# Designing a minibinder against a Curtobacterium GntR C-terminal domain-containing protein

The target is a GntR C-terminal domain-containing protein from Curtobacterium.

Target sequence: MTSTFDRVRDELGSAIVTGVLPTWHRDSIDGFVVRTGASRSIVREAVRVLVGCGLLSARRRTGLLVHPPGAWDVTDPLVLGWQLAGPDRDRVLSELRAVRRAVEPAAAAAAAETVSTGRVLRPRAPGPLADLVTPDPLVELLASATIMSEWTDADDAATFLLADLQLHRSLLTLSGNAFFIRLGRVTARALDERASIRPDLHDVGLHVRLAHAVADGDAAVAAATMTEIIDRTDVVQPPVA

Starting binder sequence: MSEEEEEKKHEKTKERMKEFLVERYSKYVPGLEEELEEMVKLDFKDFMKPYIRLRGGLMVIEEEAKQ

Folding the sequences together gives this model.
Amino acid sequence: MTSTFDRVRDELGSAIVTGVLPTWHRDSIDGFVVRTGASRSIVREAVRVLVGCGLLSARRRTGLLVHPPGAWDVTDPLVLGWQLAGPDRDRVLSELRAVRRAVEPAAAAAAAETVSTGRVLRPRAPGPLADLVTPDPLVELLASATIMSEWTDADDAATFLLADLQLHRSLLTLSGNAFFIRLGRVTARALDERASIRPDLHDVGLHVRLAHAVADGDAAVAAATMTEIIDRTDVVQPPVA
Amino acid sequence: MSEEEEEKKHEKTKERMKEFLVERYSKYVPGLEEELEEMVKLDFKDFMKPYIRLRGGLMVIEEEAKQ
Repeated sequence: MTSTFDRVRDELGSAIVTGVLPTWHRDSIDGFVVRTGASRSIVREAVRVLVGCGLLSARRRTGLLVHPPGAWDVTDPLVLGWQLAGPDRDRVLSELRAVRRAVEPAAAAAAAETVSTGRVLRPRAPGPLADLVTPDPLVELLASATIMSEWTDADDAATFLLADLQLHRSLLTLSGNAFFIRLGRVTARALDERASIRPDLHDVGLHVRLAHAVADGDAAVAAATMTEIIDRTDVVQPPVA
Repeated sequence: MSEEEEEKKHEKTKERMKEFLVERYSKYVPGLEEELEEMVKLDFKDFMKPYIRLRGGLMVIEEEAKQ
């Protein structure tokens, strides 16, 4: 269900990102009211979001001014979403994979180092059943890999994808580095865009090896395995027999 | 695949995943089936995170019981 605010925000954001409202375009709240057909208060709220994303500025004397791509907060999920829905999709996905390649092997090594030092944080809750639902990123990492390893062609491909997403989230949490966690949320969008791709046994094996390397505290193997996983996702073509 | 066909596939998948845990782990954890009955009411995207968390806890309990 999409609110009027969501519609207006996305209409204006998409128009800026795709160039329908070009760099340095000048406008006003009233102009956006006309364009969107929404109330001044909804438009004002949407503009506040767009200013926060770097897509435009609001000045008393000059009104609204659309900014060039260099000013945009490209890590914002809204900006990513508008770019991925438009003509820049392939370029943005390629850029996201490059960030993954630079960051995630180091995050995997850091996660393994956290395990080897015994500094795994495990929130506790009272009661035996509460313990089973208490967050434990190392336990969740291993469970995610196990679920992926049990996946077969008879299973829903979404199961594999969602377990893979949780595996990467757990790994980033274990890294203990807030910057890796933040960047990991940005790059996770590249994984989500692969929802229809079927896994193969080699990819499954790599994810299992990654999880175990982290659990064993083996930073070198964790980093190398993560690198191999990412390098295989840069190849979009199906396997040829 | 239509949205309805996708939803029906997800509902079947959640039921199978529930049955797997119940069959394997119920001997260790009283009340497991009741917890999973509530969990499968979640939409598939919201289901997977708590399911993985629960699976992890069950794996730990099973490993401890073997010692």

Every structure and effect on binding described here is predicted by a model rather than measured.

## Round 1: M17L, K49L

Making M17L and K49L in the starting binder is predicted to boost binding. Lys49 only grazes the target's Gln166 and Arg169, whereas Leu49 packs against Gln166. Leu17 gives up most of methionine's contact with target Thr159. Removing a positive charge near Arg169 may help, though the two replacements cannot be judged separately. This design becomes the template, the best so far and the basis for further changes.

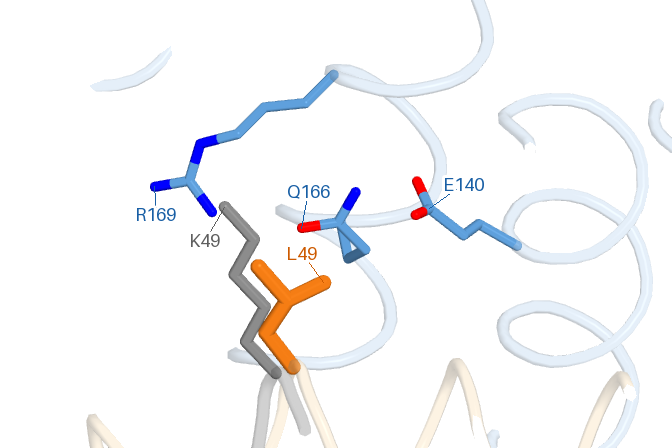
K49L near target Glu140, Gln166 and Arg169, with the old side chain gray, the new one orange and target residues blue. Throughout, dashed lines are the polar contacts of just the one model drawn; the description keeps to bonds found in a majority of the models.

## Round 2: R16S, E35Y, I52L, L54V

With R16S, E35Y, I52L and L54V, predicted affinity decreases sharply. Ser16 loses arginine's salt bridge to target Asp155, and Leu52 trades the target's Glu140 for Ala143 while keeping Ile147 and Gln166. Tyr35 extends from target Leu129 to Val133, and Val54 still rests on Leu132. The missing salt bridge and the reshaped side chain at 52 are plausible culprits. The template stays.

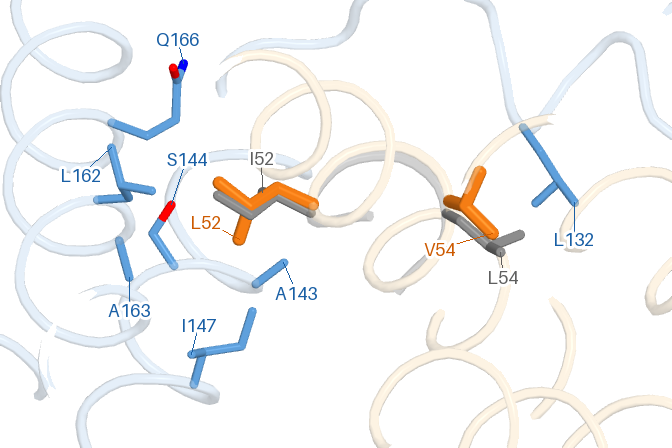
I52L and L54V among target residues including Leu132, Ala143, Ile147 and Gln166.

## Round 3: E35F, E64Q

E35F with E64Q leaves predicted binding essentially unchanged. Glu35 touches only the target's Leu129, while Phe35 also covers Ala130 and Val133. Gln64 lies against target Pro123 just as glutamate does. An aromatic ring should suit that nonpolar patch, and the contacts do not explain why no gain follows. Neither replacement is kept.

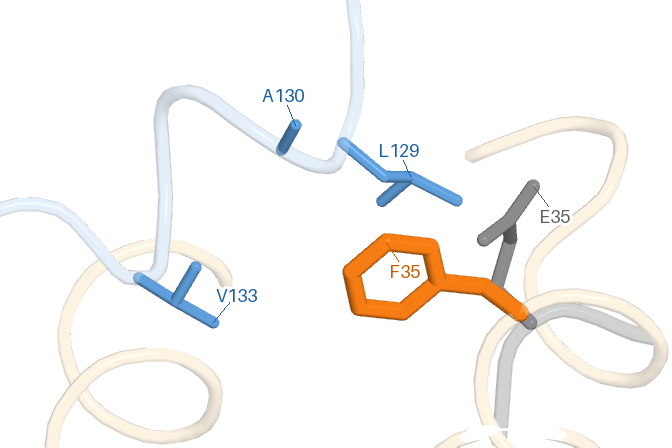
E35F beside target Leu129, Ala130 and Val133.

## Round 4: L54V, G57N

The pair L54V and G57N is favored by the calculation. Gly57 hardly reaches the target, but Asn57 packs against its Leu132 and hydrogen-bonds to the backbone of Leu132 and Thr134. Val54 retains leucine's contact with target Leu132 and adds a backbone-to-backbone hydrogen bond to it. Val54 makes no such bond in round 2, so the two replacements may cooperate to secure the end of this target helix. Both enter the template.

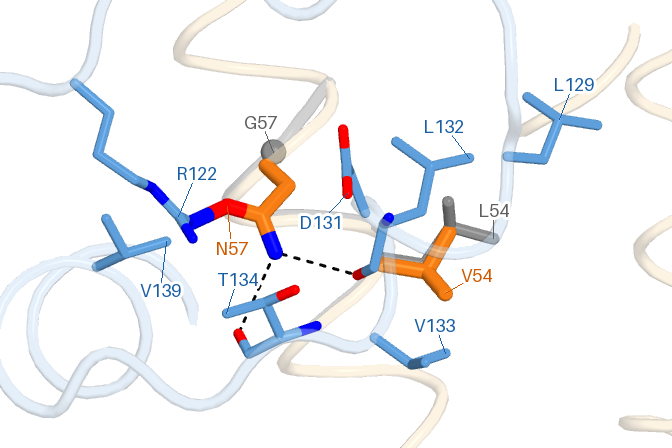
G57N and L54V near target residues including Leu132, Val133 and Thr134.

## Round 5: R16L, P30F, R53Q, R55Y

A binder carrying R16L, P30F, R53Q and R55Y is far less likely to bind, by the model. It has no reliable placement, so only the old contacts can be read. Pro30 merely brushes target Leu129, but binder Arg16, Arg53 and Arg55 form salt bridges with Asp155, Glu140 and Glu150, respectively. Removing all three probably costs too much on this acidic surface. The template is retained.

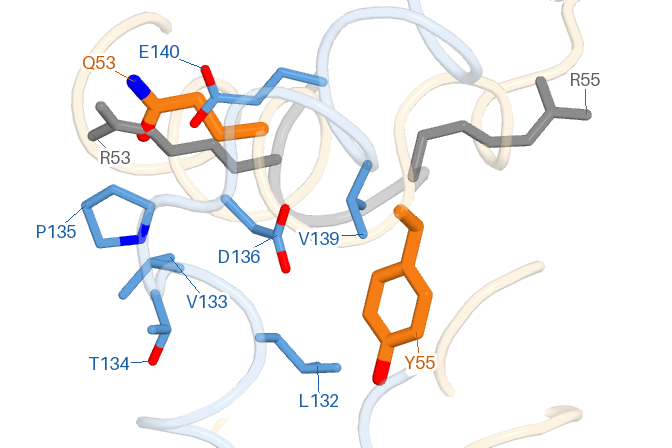
R55Y and R53Q laid onto the template's pose, with target residues including Val133, Pro135 and Glu140.

## Round 6: R55Q, V60I

R55Q and V60I together are predicted to diminish binding greatly. Gln55 loses both the salt bridge to target Glu150 and the packing against Ile147. Ile60 reaches the target's Pro123 and Val139 better than valine does, but binder Val54 and Asn57 lose their hydrogen bonds to Leu132. The added packing apparently cannot offset these losses, and the variant is set aside.

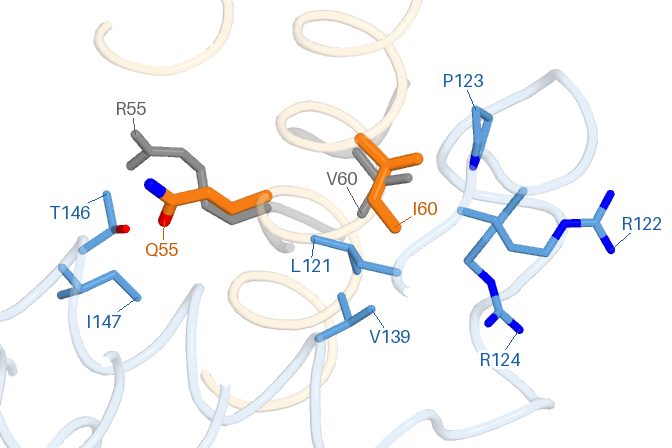
R55Q and V60I with target residues including Pro123, Val139, Thr146 and Ile147.

## Round 7: R53H, E64Y

The R53H, E64Y variant is predicted to bind worse. His53 preserves arginine's packing against target Val133, Pro135 and Glu140 and hydrogen-bonds to the Val133 backbone, but the salt bridge to Glu140 becomes a simple hydrogen bond. Tyr64 settles against target Pro123, which glutamate only skims. Histidine is mostly neutral, so the result suggests that charge matters at 53. The template is unchanged.

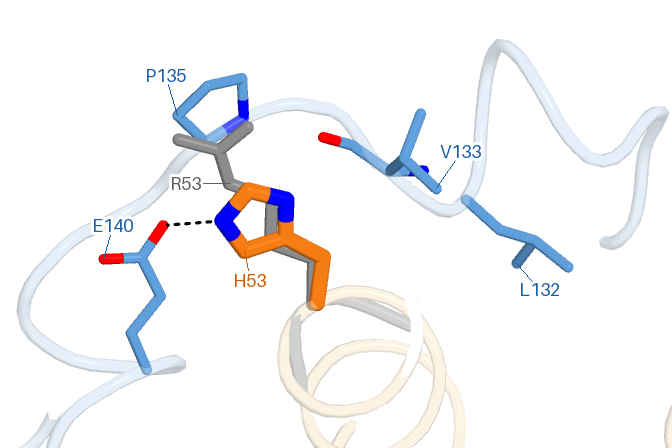
R53H beside target Leu132, Val133, Pro135 and Glu140.

## Round 8: R16A, L32A, I52V, R55E

Combining R16A, L32A, I52V and R55E is strongly disfavored by the calculation. No trustworthy complex emerges. Judging from the template, Ala16 forfeits the bridge to target Asp155, Val52 offers less bulk against Ile147 and Gln166, and Glu55 may repel Glu150. Leu32 has little target contact to lose. None of these is carried forward.

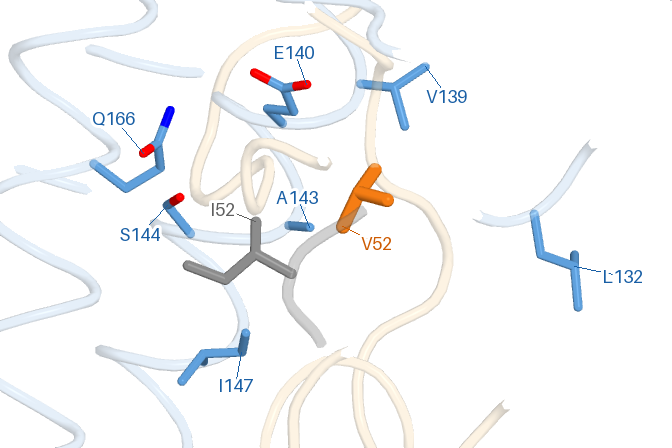
I52V laid onto the template's pose, near target residues including Glu140, Ile147 and Gln166.

## Round 9: I52R, V54I

Predicted affinity decreases steeply with I52R and V54I. The model cannot place this binder with confidence. In the template, Ile52 fits among target Glu140, Ile147 and Gln166, where a long, charged arginine may be hard to accommodate. Ile54 also adds bulk where valine meets target Leu132. Both replacements are dropped.

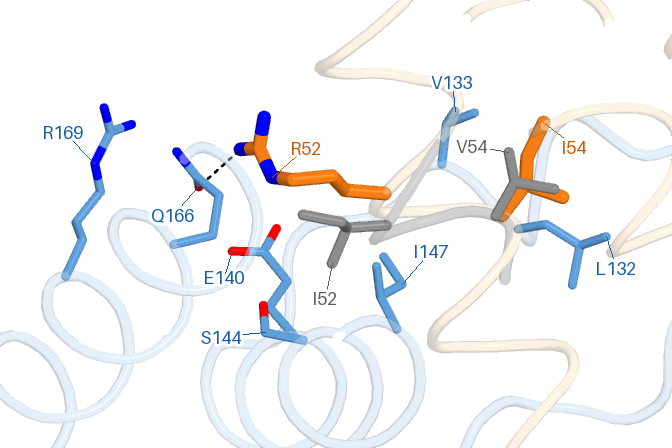
I52R and V54I with target residues including Leu132, Glu140, Ile147 and Gln166.

## Round 10: K8E, V54L, R55Y, N57K

K8E, V54L, R55Y and N57K are jointly predicted to diminish binding. Binder position 8 makes no lasting contact either way. Leu54 still touches target Leu132 but loses the backbone bond, and Lys57 bonds to the backbone of Asp131 and Thr134 instead of Leu132 and Thr134. Tyr55 packs against target Thr146 and Ile147, with a hydrogen bond to Glu150 replacing the salt bridge. Undoing the round 4 arrangement may explain the decline, and the template stands.

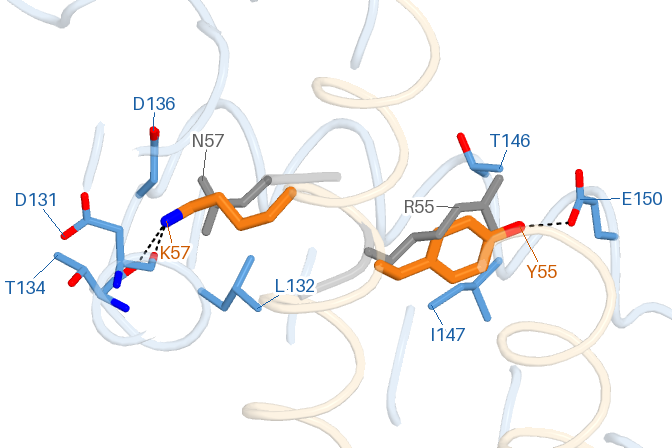
N57K and R55Y with target residues including Asp131, Thr134, Ile147 and Glu150.

## Round 11: K9L, R55Y, N57S, I61Y

With K9L, R55Y, N57S and I61Y, the binder is predicted to bind much worse. Its position on the target is uncertain. The replacements remove a positive charge beside target Asp156 and another beside Glu150, shorten the side chain that bonds to Leu132 and Thr134, and add a ring where Ile61 just grazes Leu132. Any of these could contribute. The template remains.

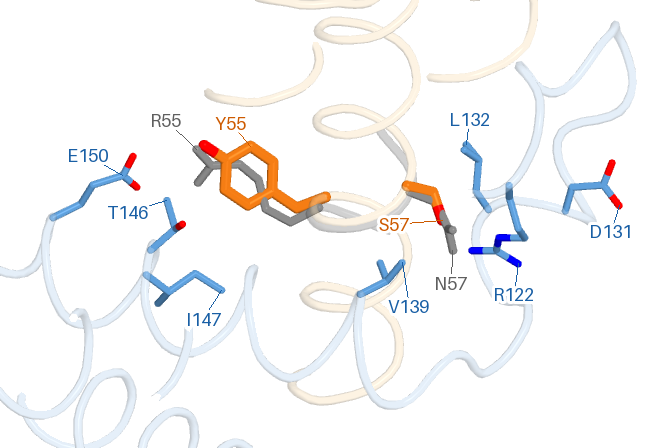
R55Y and N57S laid onto the template's pose, near target residues including Leu132, Ile147 and Glu150.

## Round 12: K9R, L32Y, R53F, R55L

The set K9R, L32Y, R53F and R55L is heavily disfavored by the calculation. The binder shifts: Arg9 moves from target Asp156 to Asp155, and Tyr32 finds Arg124 and Pro126. Phe53 packs against target Arg124, Leu132 and Pro135, and Leu55 against Ala143, Thr146 and Ile147. However, the salt bridges to Glu140 and Glu150 are gone, and binder Val54 leaves Leu132. The new contacts seem a poor substitute, and the variant is not kept.

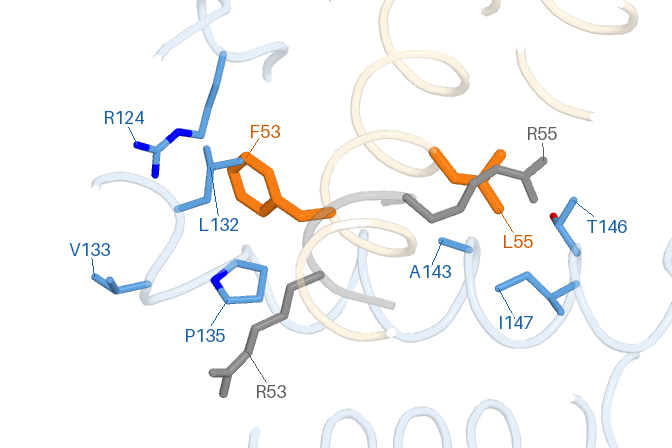
R53F and R55L among target residues including Arg124, Leu132, Pro135 and Ile147.

## Round 13: M48Q, I61M

M48Q with I61M makes the design much less likely to bind, by the model. Met48 covers the target's Thr159 and Leu162, whereas Gln48 holds only Leu162. Met61 gains packing against target Pro128 and Leu132, but binder Val54 loses its backbone bond. A polar amide is probably a poor match for the largely nonpolar surface facing 48. The template stays as it is.

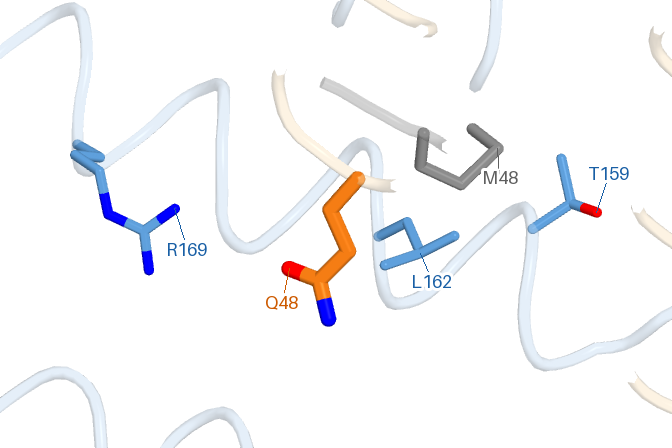
M48Q near target Thr159, Leu162 and Arg169.

## Round 14: E35F, M48F, P50D, R55L

Predicted affinity increases with E35F, M48F, P50D and R55L. Phe48 keeps methionine's contacts with target Thr159 and Leu162 and adds Ile147 and Ala163. Phe35 spreads from target Leu129 to Leu132 and Val133, and Asp50 touches Val133 where proline has no steady contact. Leu55 gives up the bridge to target Glu150 but packs against Ala143 and Ile147, so that bridge is dispensable in this setting. Broader hydrophobic coverage probably drives the gain, and all four replacements join the template.

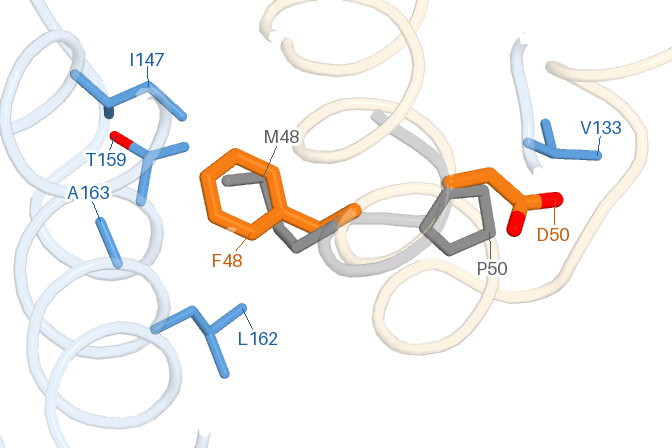
M48F and P50D with target Val133, Ile147, Thr159, Leu162 and Ala163.

## Round 15: F48M, E64K

The F48M, E64K variant is predicted to bind worse than the new template. Met48 retreats to target Thr159 and Leu162, releasing Ile147 and Ala163. Lys64 loses glutamate's packing and hydrogen bond at target Ala125 and only brushes Pro123. This fits a preference for phenylalanine at 48, although the loss at 64 may matter too. Neither is adopted.

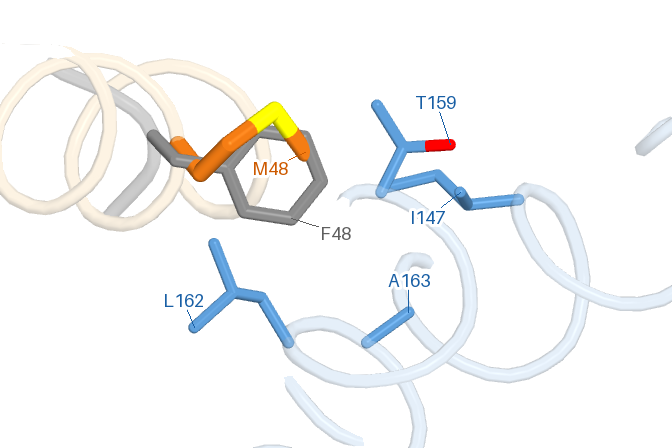
F48M beside target Ile147, Thr159, Leu162 and Ala163.

## The best design and what the target wants

The round 14 design is the best overall. It carries M17L, E35F, M48F, K49L, P50D, L54V, R55L and G57N, and is predicted to bind far better than the starting binder, with a confidently modelled interface.

Final binder sequence: MSEEEEEKKHEKTKERLKEFLVERYSKYVPGLEEFLEEMVKLDFKDFFLDYIRVLGNLMVIEEEAKQ

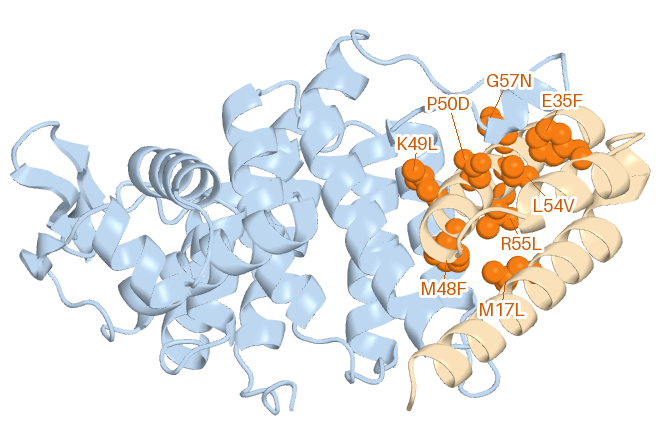
The final complex, with the target pale blue, the binder pale orange and side chains that differ from the start as orange spheres.

Because replacements always come in groups, the preferences at single positions are inferences. The predictions favor a hydrophobic center on the binder's third helix: Phe48 across target Ile147, Thr159, Leu162 and Ala163, supported by Phe44, Tyr51 and Leu55. Binder position 52 appears to need isoleucine, since variants with leucine, valine or arginine all score far worse. Phe35 covers the target's Leu129, Leu132 and Val133, though it brings no predicted gain when paired only with E64Q.

Around this center, the predictions favor binder Arg16 and Arg53 paired with target Asp155 and Glu140, and every variant lacking either is disfavored. Binder Lys9 adds a salt bridge to Asp156. Val54 and Asn57 hold the backbone of target Leu132, while Glu64 bonds to that of Ala125.

The calculations argue against removing those two arginines, making 48 polar, reshaping 52, or disturbing the hydrogen bonds from 54 and 57. At binder position 55, leucine can replace arginine in the right company, while glutamine, glutamate and tyrosine appear only in disfavored designs.